The binder, a nanobody, covers a mixed surface on its target, a DUF2922 family protein: the exposed edge of a strand, a hydrophobic patch beside it, and part of a helix with the loop that follows. All structures and outcomes here are computed, and none rests on a binding measurement.

Target sequence: MEKKTLQMVFTTQGGSTMTISVNDPKSNLTDNEVKSAMEELITLGVFTSSTGDPIAKKSAQIITQTTQELSLA

Starting nanobody: QVQLVESGGGLVQAGGSLRLSCAASGRTGSKYPEGWFRQAPGKERESVAAINFYGDNTHYADSVKGRFTISRDNSKNTVYLQMNSLKPEDTAVYYCAAFLLVDAPRGRFDVYWGQGTQVTVSS

In silico complex, binder last:
């Protein structure tokens, strides 16, 4: 069983990071769609953290986890 | 664990109004922003409006400014989108999203989406 998570990492006003994660992103997600989504999230201006608001894109990755269930019968 | 349920969508004539609601259930105790997004057929999902937890900071897409108002009632765990002066180009599936803070020291948010509610504006 395969599970995917999109992680979008931003730099904050105070020089630290903020991560926004989306479970089960669409299978044909392009780099440009992720860039646009991250820019849109910065523009919303509704996020805050102990080190301030997100101000720039830092990185993004799709993490894939595969689970194999073992038989214990 | 957190479920978001949108309601209030439907068919309305151009110039009409609808009020969308996004009720959250489950784990809802953290301070989280919410937003309304929409997706028309053949287009990418786009932000419509967003609101911080306290309700004192909002954002609107240029295409809806002056027509749509986002608000929240934290006692009911509900966010609203009042849509006035609706146009056919507002036709889309509207999704609410909550950005739940899951690791405050690391500034990590997980996004939870509702299933969407259809808004259709006839000319």
């Amino acid at each position: 069983m395969e599970k995917k998570t999109l992680q979008m990492v931003f730099t904050t006003q105070g020089g630290s990071t903020m991560t926004i994660s989306v479970n089960d992103p669409k299978s044909n997600l392009t780099d440009n769609e992720v860039k646009s989504a991250m820019e849109e999230l910065i523009t919303l201006g509704v996020f805050t953290s102990s080190t301030g608001d997100p101000i720039a894109k830092k990185s993004a990755q799709i993490i894939t986890q595969t689970t194999q269930e073992l038989s214990l019968a | 664990q957190v479920q978001l349920v949108e309601s209030g969508g439907g068919l309305v004539q151009a110039g009409g109004s609808l009020r969308l609601s996004c009720a959250a259930s489950g784990r809802t105790g953290s301070k989280y922003p919410e937003g309304w997004f929409r997706q028309a057929p053949g287009k990418e999902r786009e932000s419509v409006a967003a609101i911080n937890f306290y309700g004192d900071n909002t954002h609107y897409a240029d295409s809806v400014k002056g027509r749509f108002t986002i608000s929240r009632d934290n006692s009911k765990n509900t966010v609203y989108l009042q849509m006035n002066s609706l146009k056919p180009e507002d036709t889309a599936v509207y999704y609410c999203a909550a950005f739940l803070l899951v690791d405050a020291p690391r500034g990590r948010f997980d996004v939870y989406w509702g299933q969407g509610t259809q808004v259709t504006v006839s000319s």

Residues are numbered sequentially along each chain, not by an antibody scheme. Every mutation is in the binder, and each design is built from and compared with the best design so far, initially the starting nanobody.

## Design 1

If we swap in Ile51Met + Phe99Tyr, does the binder hold the target any differently?

Result: Yes, it is predicted to hold far less well, and no reliable binding pose emerges. Ile51 in CDR2 only grazes target Val46, whereas Phe99 in CDR3 nestles against target Ile20, Leu41 and Phe47. Tyrosine may bury a hydroxyl among these oily groups, though Met51 could also contribute.

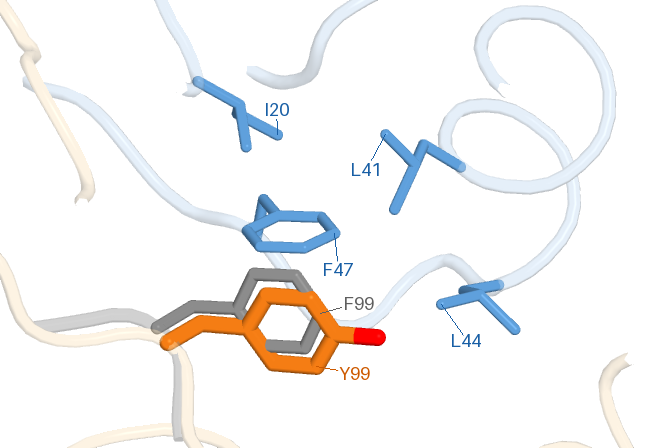
Phe99Tyr beside target Ile20, Leu41, Leu44 and Phe47, with the old side chain gray, the new one orange and target residues blue. Here and below, any dashes link polar atoms that lie close in one sampled model; a bond that most other predictions lack is treated as absent in the text.

## Design 2

Ala50Val + Phe99Trp would impair recognition of the target. True?

Result: True, predicted recognition falls sharply, leaving no dependable pose. Ala50 in CDR2 rests against target Leu44 and Val46. Both replacements are hydrophobic but larger, so crowding at either position is plausible.

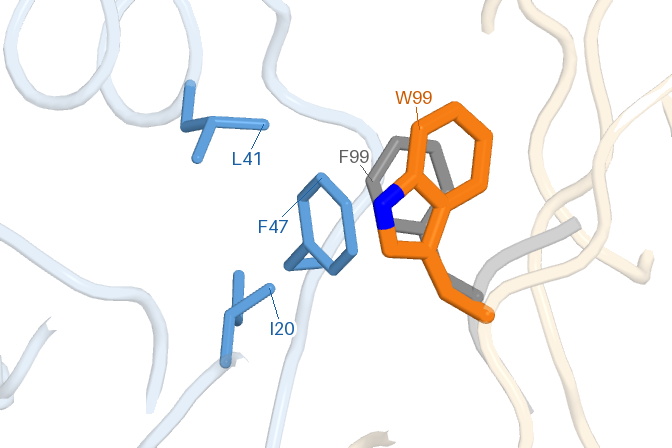
Phe99Trp with target Ile20, Leu41 and Phe47.

## Design 3

Does Ala50Leu + Phe99Trp make the binder stickier?

Result: No, it is modelled as far less sticky, again without a convincing pose. Leucine adds still more bulk facing target Leu44 and Val46. Because Trp99 is present again, we cannot tell whether position 50 alone tolerates growth.

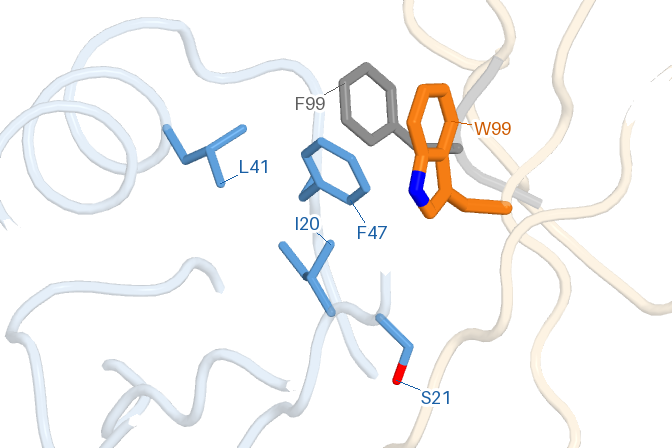
Phe99Trp among target Ile20, Ser21, Leu41 and Phe47.

## Design 4

With Phe109Tyr + Asp110Phe, does the binder's hold change?

Result: Yes, it is predicted to hold on better. In CDR3, Tyr109 keeps phenylalanine's contacts with target Met18, Ile20 and Phe47 and its backbone pairing with target Thr19 and Ser21, while adding a hydrogen bond to the target's Thr48 backbone. Asp110 merely brushes target Ser21, but Phe110 lies against Ser21 and Asn23.

Elsewhere, the binder's Pro105 backbone gains a hydrogen bond to target Ser50, and its Phe99 loses touch with target Ile20. A hydroxyl with a partner and a ring covering the strand could each help. Both mutations carry forward.

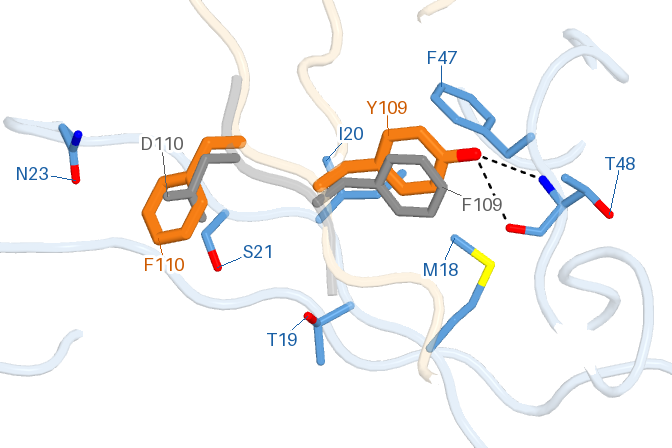
Phe109Tyr + Asp110Phe with target Met18, Thr19, Ile20, Ser21, Asn23, Phe47 and Thr48.

## Design 5

Pro105Ser + Phe110Asp would impair recognition. True?

Result: True, predicted recognition weakens. Restoring aspartate gives up the ring's contact with target Asn23 and nearly all contact with Ser21. In CDR3, Ser105 loses proline's backbone bond to target Ser50, perhaps because the loop is less constrained. Either loss could matter.

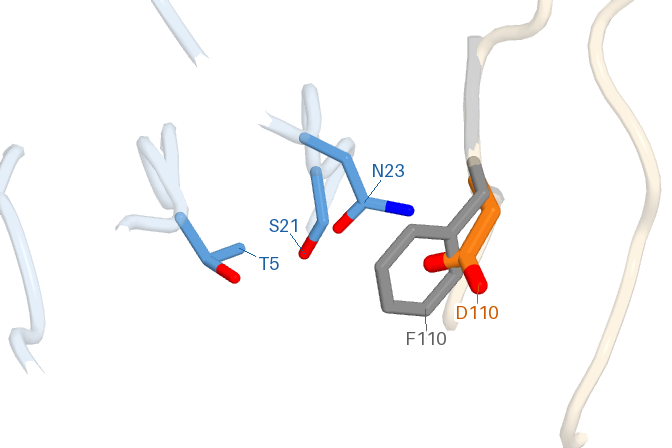
Phe110Asp near target Thr5, Ser21 and Asn23.

## Design 6

Does Asn52Glu + Tyr109His make the binder stickier?

Result: No, computed binding is far weaker, with no trustworthy pose. Asn52 in CDR2 just reaches target Val46, an unpromising neighbor for a charge. Histidine is smaller and more polar than tyrosine, so it may cover target Met18, Ile20 and Phe47 poorly.

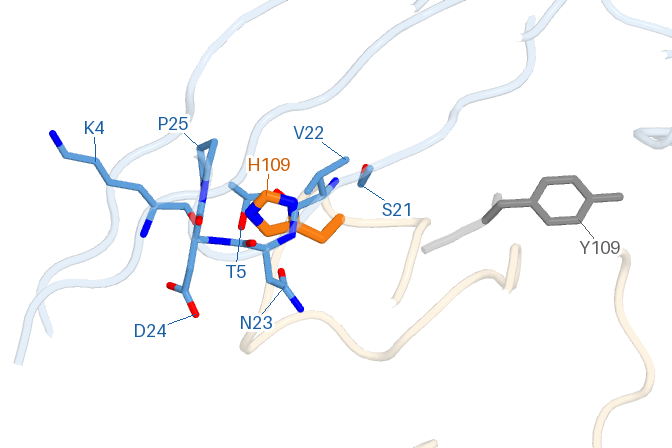
Tyr109His, laid onto the earlier design's pose, near target Thr5, Ser21, Val22 and Asn23.

## Design 7

If we swap in Pro33Met + Gly107Leu, does the binder hold on differently?

Result: Yes, its predicted hold is much poorer, and its placement becomes uncertain. Pro33 in CDR1 sits against target Val46 and Phe47, while Gly107 in CDR3 pairs backbone to backbone with target Thr19. Proline restricts a backbone and glycine permits unusual bends, so either replacement might reshape a binding loop.

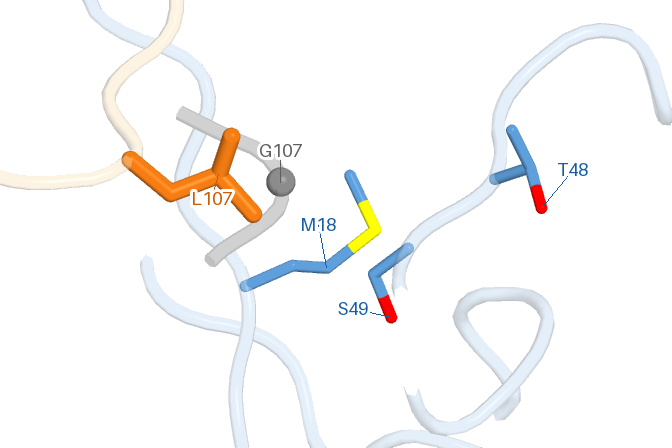
Gly107Leu, laid onto the earlier design's pose, near target Met18, Thr48 and Ser49.

## Design 8

Asn52Glu + Phe99Leu would impair recognition. True?

Result: True, the predicted impairment is large, and no credible pose remains. Leucine stays hydrophobic but lacks the flat ring that meets target Leu41 and Phe47, suggesting that shape matters. However, Glu52 also appears in design 6 and could explain both results.

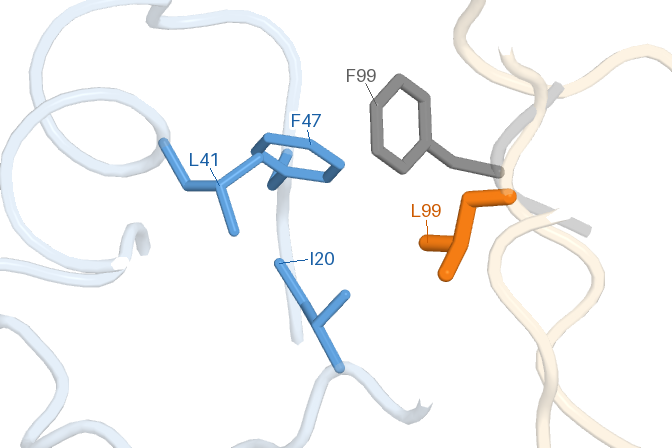
Phe99Leu, laid onto the earlier design's pose, with target Ile20, Leu41 and Phe47.

## Design 9

Does Asn52Trp + Tyr112Lys make the binder stickier?

Result: No, it is expected to be far less sticky, with no settled pose. Tryptophan may be too bulky beside target Val46. Tyr112 in CDR3 has no lasting target contact, so contacts cannot explain any effect of lysine there.

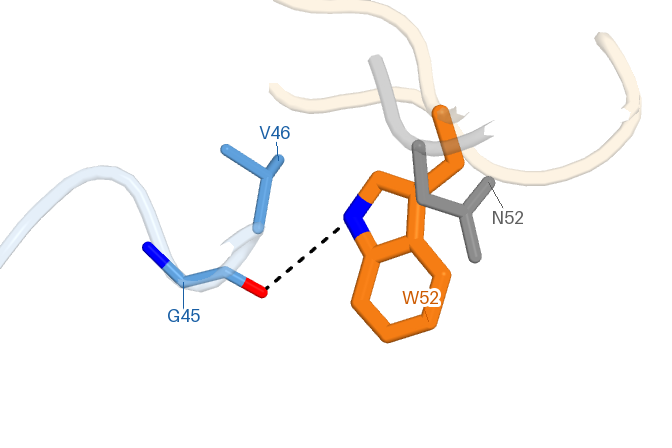
Asn52Trp beside target Gly45 and Val46.

## Design 10

With Phe99Tyr + Pro105Ser, does the binder's hold change?

Result: Yes, the modelled hold weakens greatly, and the pose becomes unreliable. Ser105 endangers the bond to target Ser50, but design 5 contains it and keeps a pose. Suspicion therefore leans toward Tyr99, whose hydroxyl may be unwelcome near target Leu41 and Phe47.

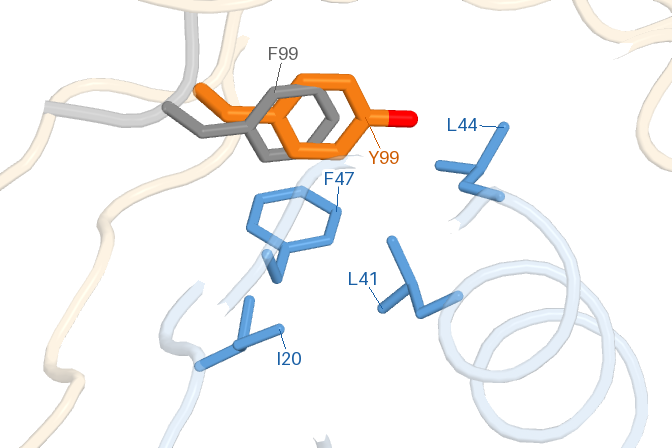
Phe99Tyr with target Ile20, Leu41, Leu44 and Phe47.

## Design 11

Pro33Trp + Gly107Lys would impair recognition. True?

Result: True, predicted recognition drops steeply, without a dependable pose. Tryptophan may crowd target Val46 and Phe47, and lysine may disturb the pairing with target Thr19. Very different side chains from those in design 7 fare alike, suggesting that the original proline, glycine or both are needed.

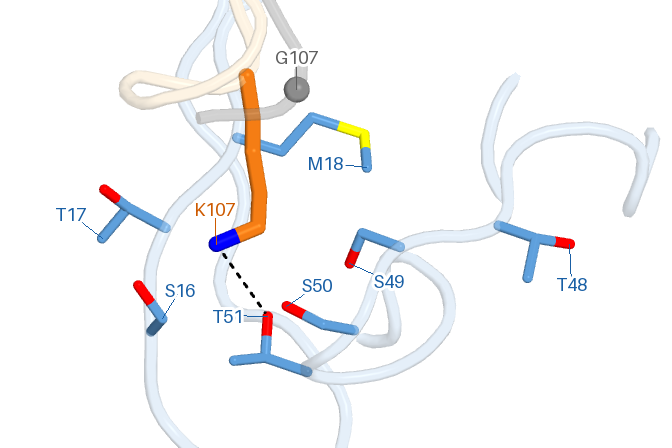
Gly107Lys near target Thr17, Met18, Thr48, Ser49 and Ser50.

## Design 12

Does Asn57Arg + Phe110Trp make the binder stickier?

Result: Yes, it is predicted to be far stickier. In CDR2, Arg57 retains asparagine's hydrogen bond to the target's Gly45 backbone, and its long, positive side chain adds a salt bridge with target Asp53. Trp110 still covers target Ser21 and Asn23, and its broader ring also reaches Thr5. The binder's Asn52 now settles against target Val46.

Charge pairing and wider coverage probably both help, though their shares are unknown. Both mutations carry forward.

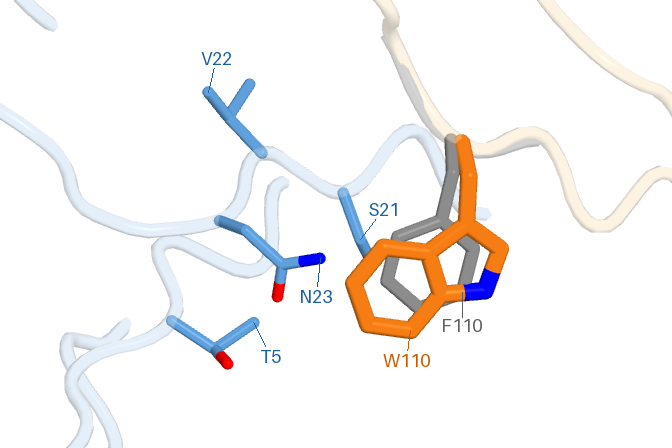
Phe110Trp with target Thr5, Ser21, Val22 and Asn23.

## Design 13

If we swap in Gly107Ser + Tyr109Asn, does the binder hold on differently?

Result: Yes, it is predicted to lose much of its hold, with no convincing pose. Both positions pair with the target strand. Asparagine removes the ring covering target Met18, Ile20 and Phe47, and even a small serine might disfavor the backbone shape glycine adopts.

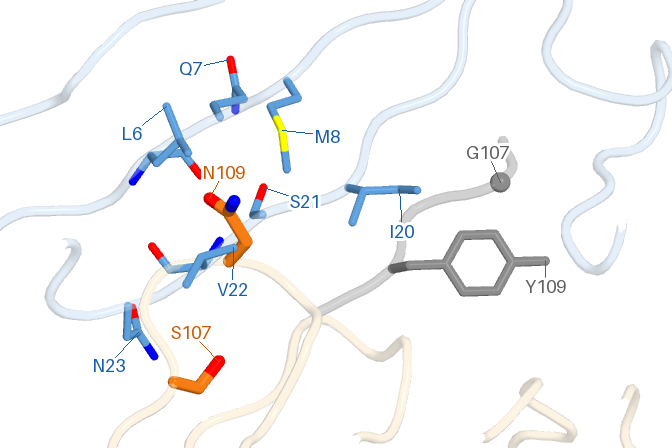
Gly107Ser + Tyr109Asn, laid onto the earlier design's pose, near target Gln7, Met8, Ile20 and Ser21.

## Design 14

Trp110Gln + Val111Ala would impair recognition. True?

Result: True, computed recognition declines. Gln110 still touches target Ser21 and hydrogen bonds to its backbone and to Asn23, but loses Thr5. In CDR3, Ala111 keeps valine's backbone pairing with target Ser21 but no longer reaches Val22.

Elsewhere, the binder's Phe99 regains target Ile20, while its Pro105 loses a bond to target Ser50 and its Tyr109 leaves target Phe47. The new hydrogen bonds apparently cannot repay these losses.

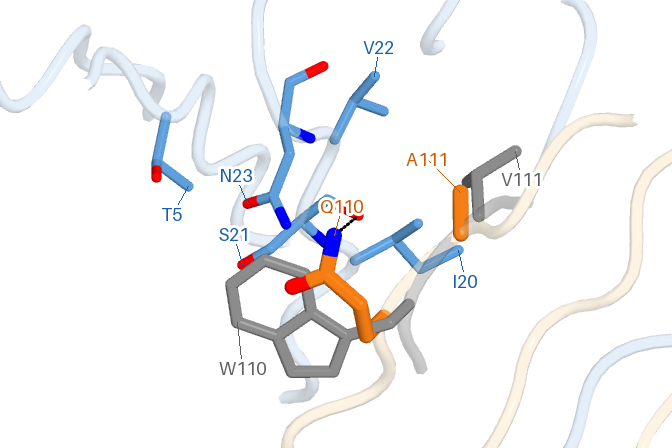
Trp110Gln + Val111Ala with target Thr5, Ile20, Ser21, Val22 and Asn23.

## Design 15

Does Gly29Asp + Pro105Glu make the binder stickier?

Result: No, it is predicted to be less sticky. Position 29 in CDR1 makes no persistent target contact before or after. Glu105 still bonds to target Ser50 through its own backbone, but loses proline's backbone-to-backbone link. As with serine, losing proline's rigidity may loosen the loop.

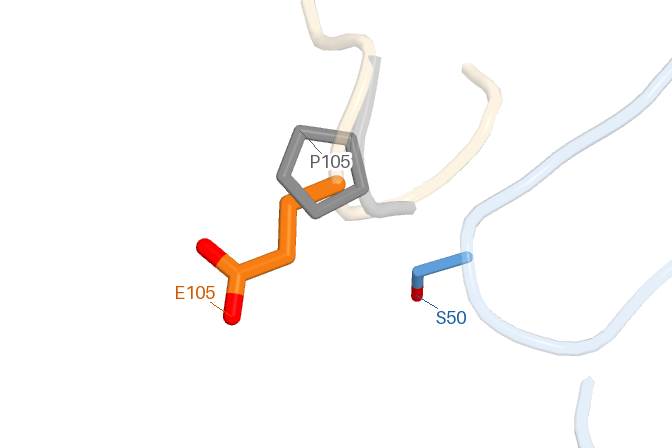
Pro105Glu beside target Ser50.

## Design 16

With Pro105Glu + Val111Ala, does the binder's hold change?

Result: Yes, the predicted hold is far weaker, and no reliable pose survives. Each mutation appears earlier in a design that keeps a pose. Together they may loosen CDR3 at both target Ser50 and target Val22.

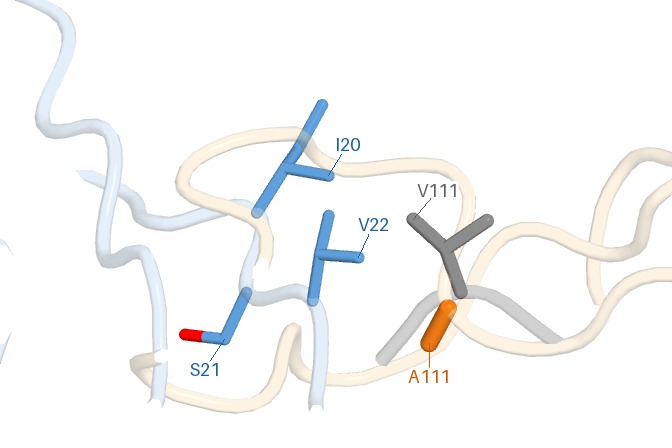
Val111Ala, laid onto the earlier design's pose, near target Ile20, Ser21 and Val22.

## What this target wants

The best overall is design 12, carrying Asn57Arg + Phe109Tyr + Asp110Trp relative to the start. It is predicted to bind far better than the starting nanobody, with a confidently modelled interface.

Final sequence: QVQLVESGGGLVQAGGSLRLSCAASGRTGSKYPEGWFRQAPGKERESVAAINFYGDRTHYADSVKGRFTISRDNSKNTVYLQMNSLKPEDTAVYYCAAFLLVDAPRGRYWVYWGQGTQVTVSS

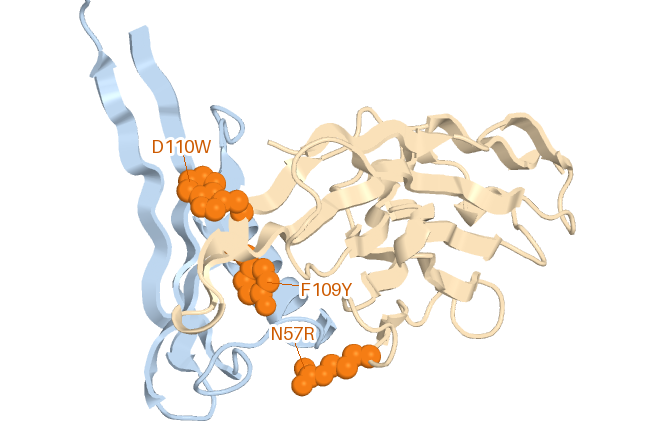
The whole final complex, with the target pale blue, the binder pale orange and side chains that differ from the start as orange spheres.

The predictions favor a CDR3 that pairs with the target strand through Gly107, Tyr109 and Val111, with Pro105 linked to target Ser50. They favor aromatic side chains in distinct roles: Phe99 against the hydrophobic patch, Tyr109 covering it while bonding to the target's Thr48 backbone, and a broad Trp110 across target Thr5, Ser21 and Asn23. Around target Val46 they favor the binder's compact Pro33, Ala50 and Asn52, and opposite target Asp53 a long positive residue such as Arg57.

They disfavor replacing the binder's Phe99, Pro105 or Gly107, enlarging its residues around target Val46, putting smaller polar residues at 109 or 110, and trimming Val111. Since all mutations come in pairs, these preferences are inferences about individual positions.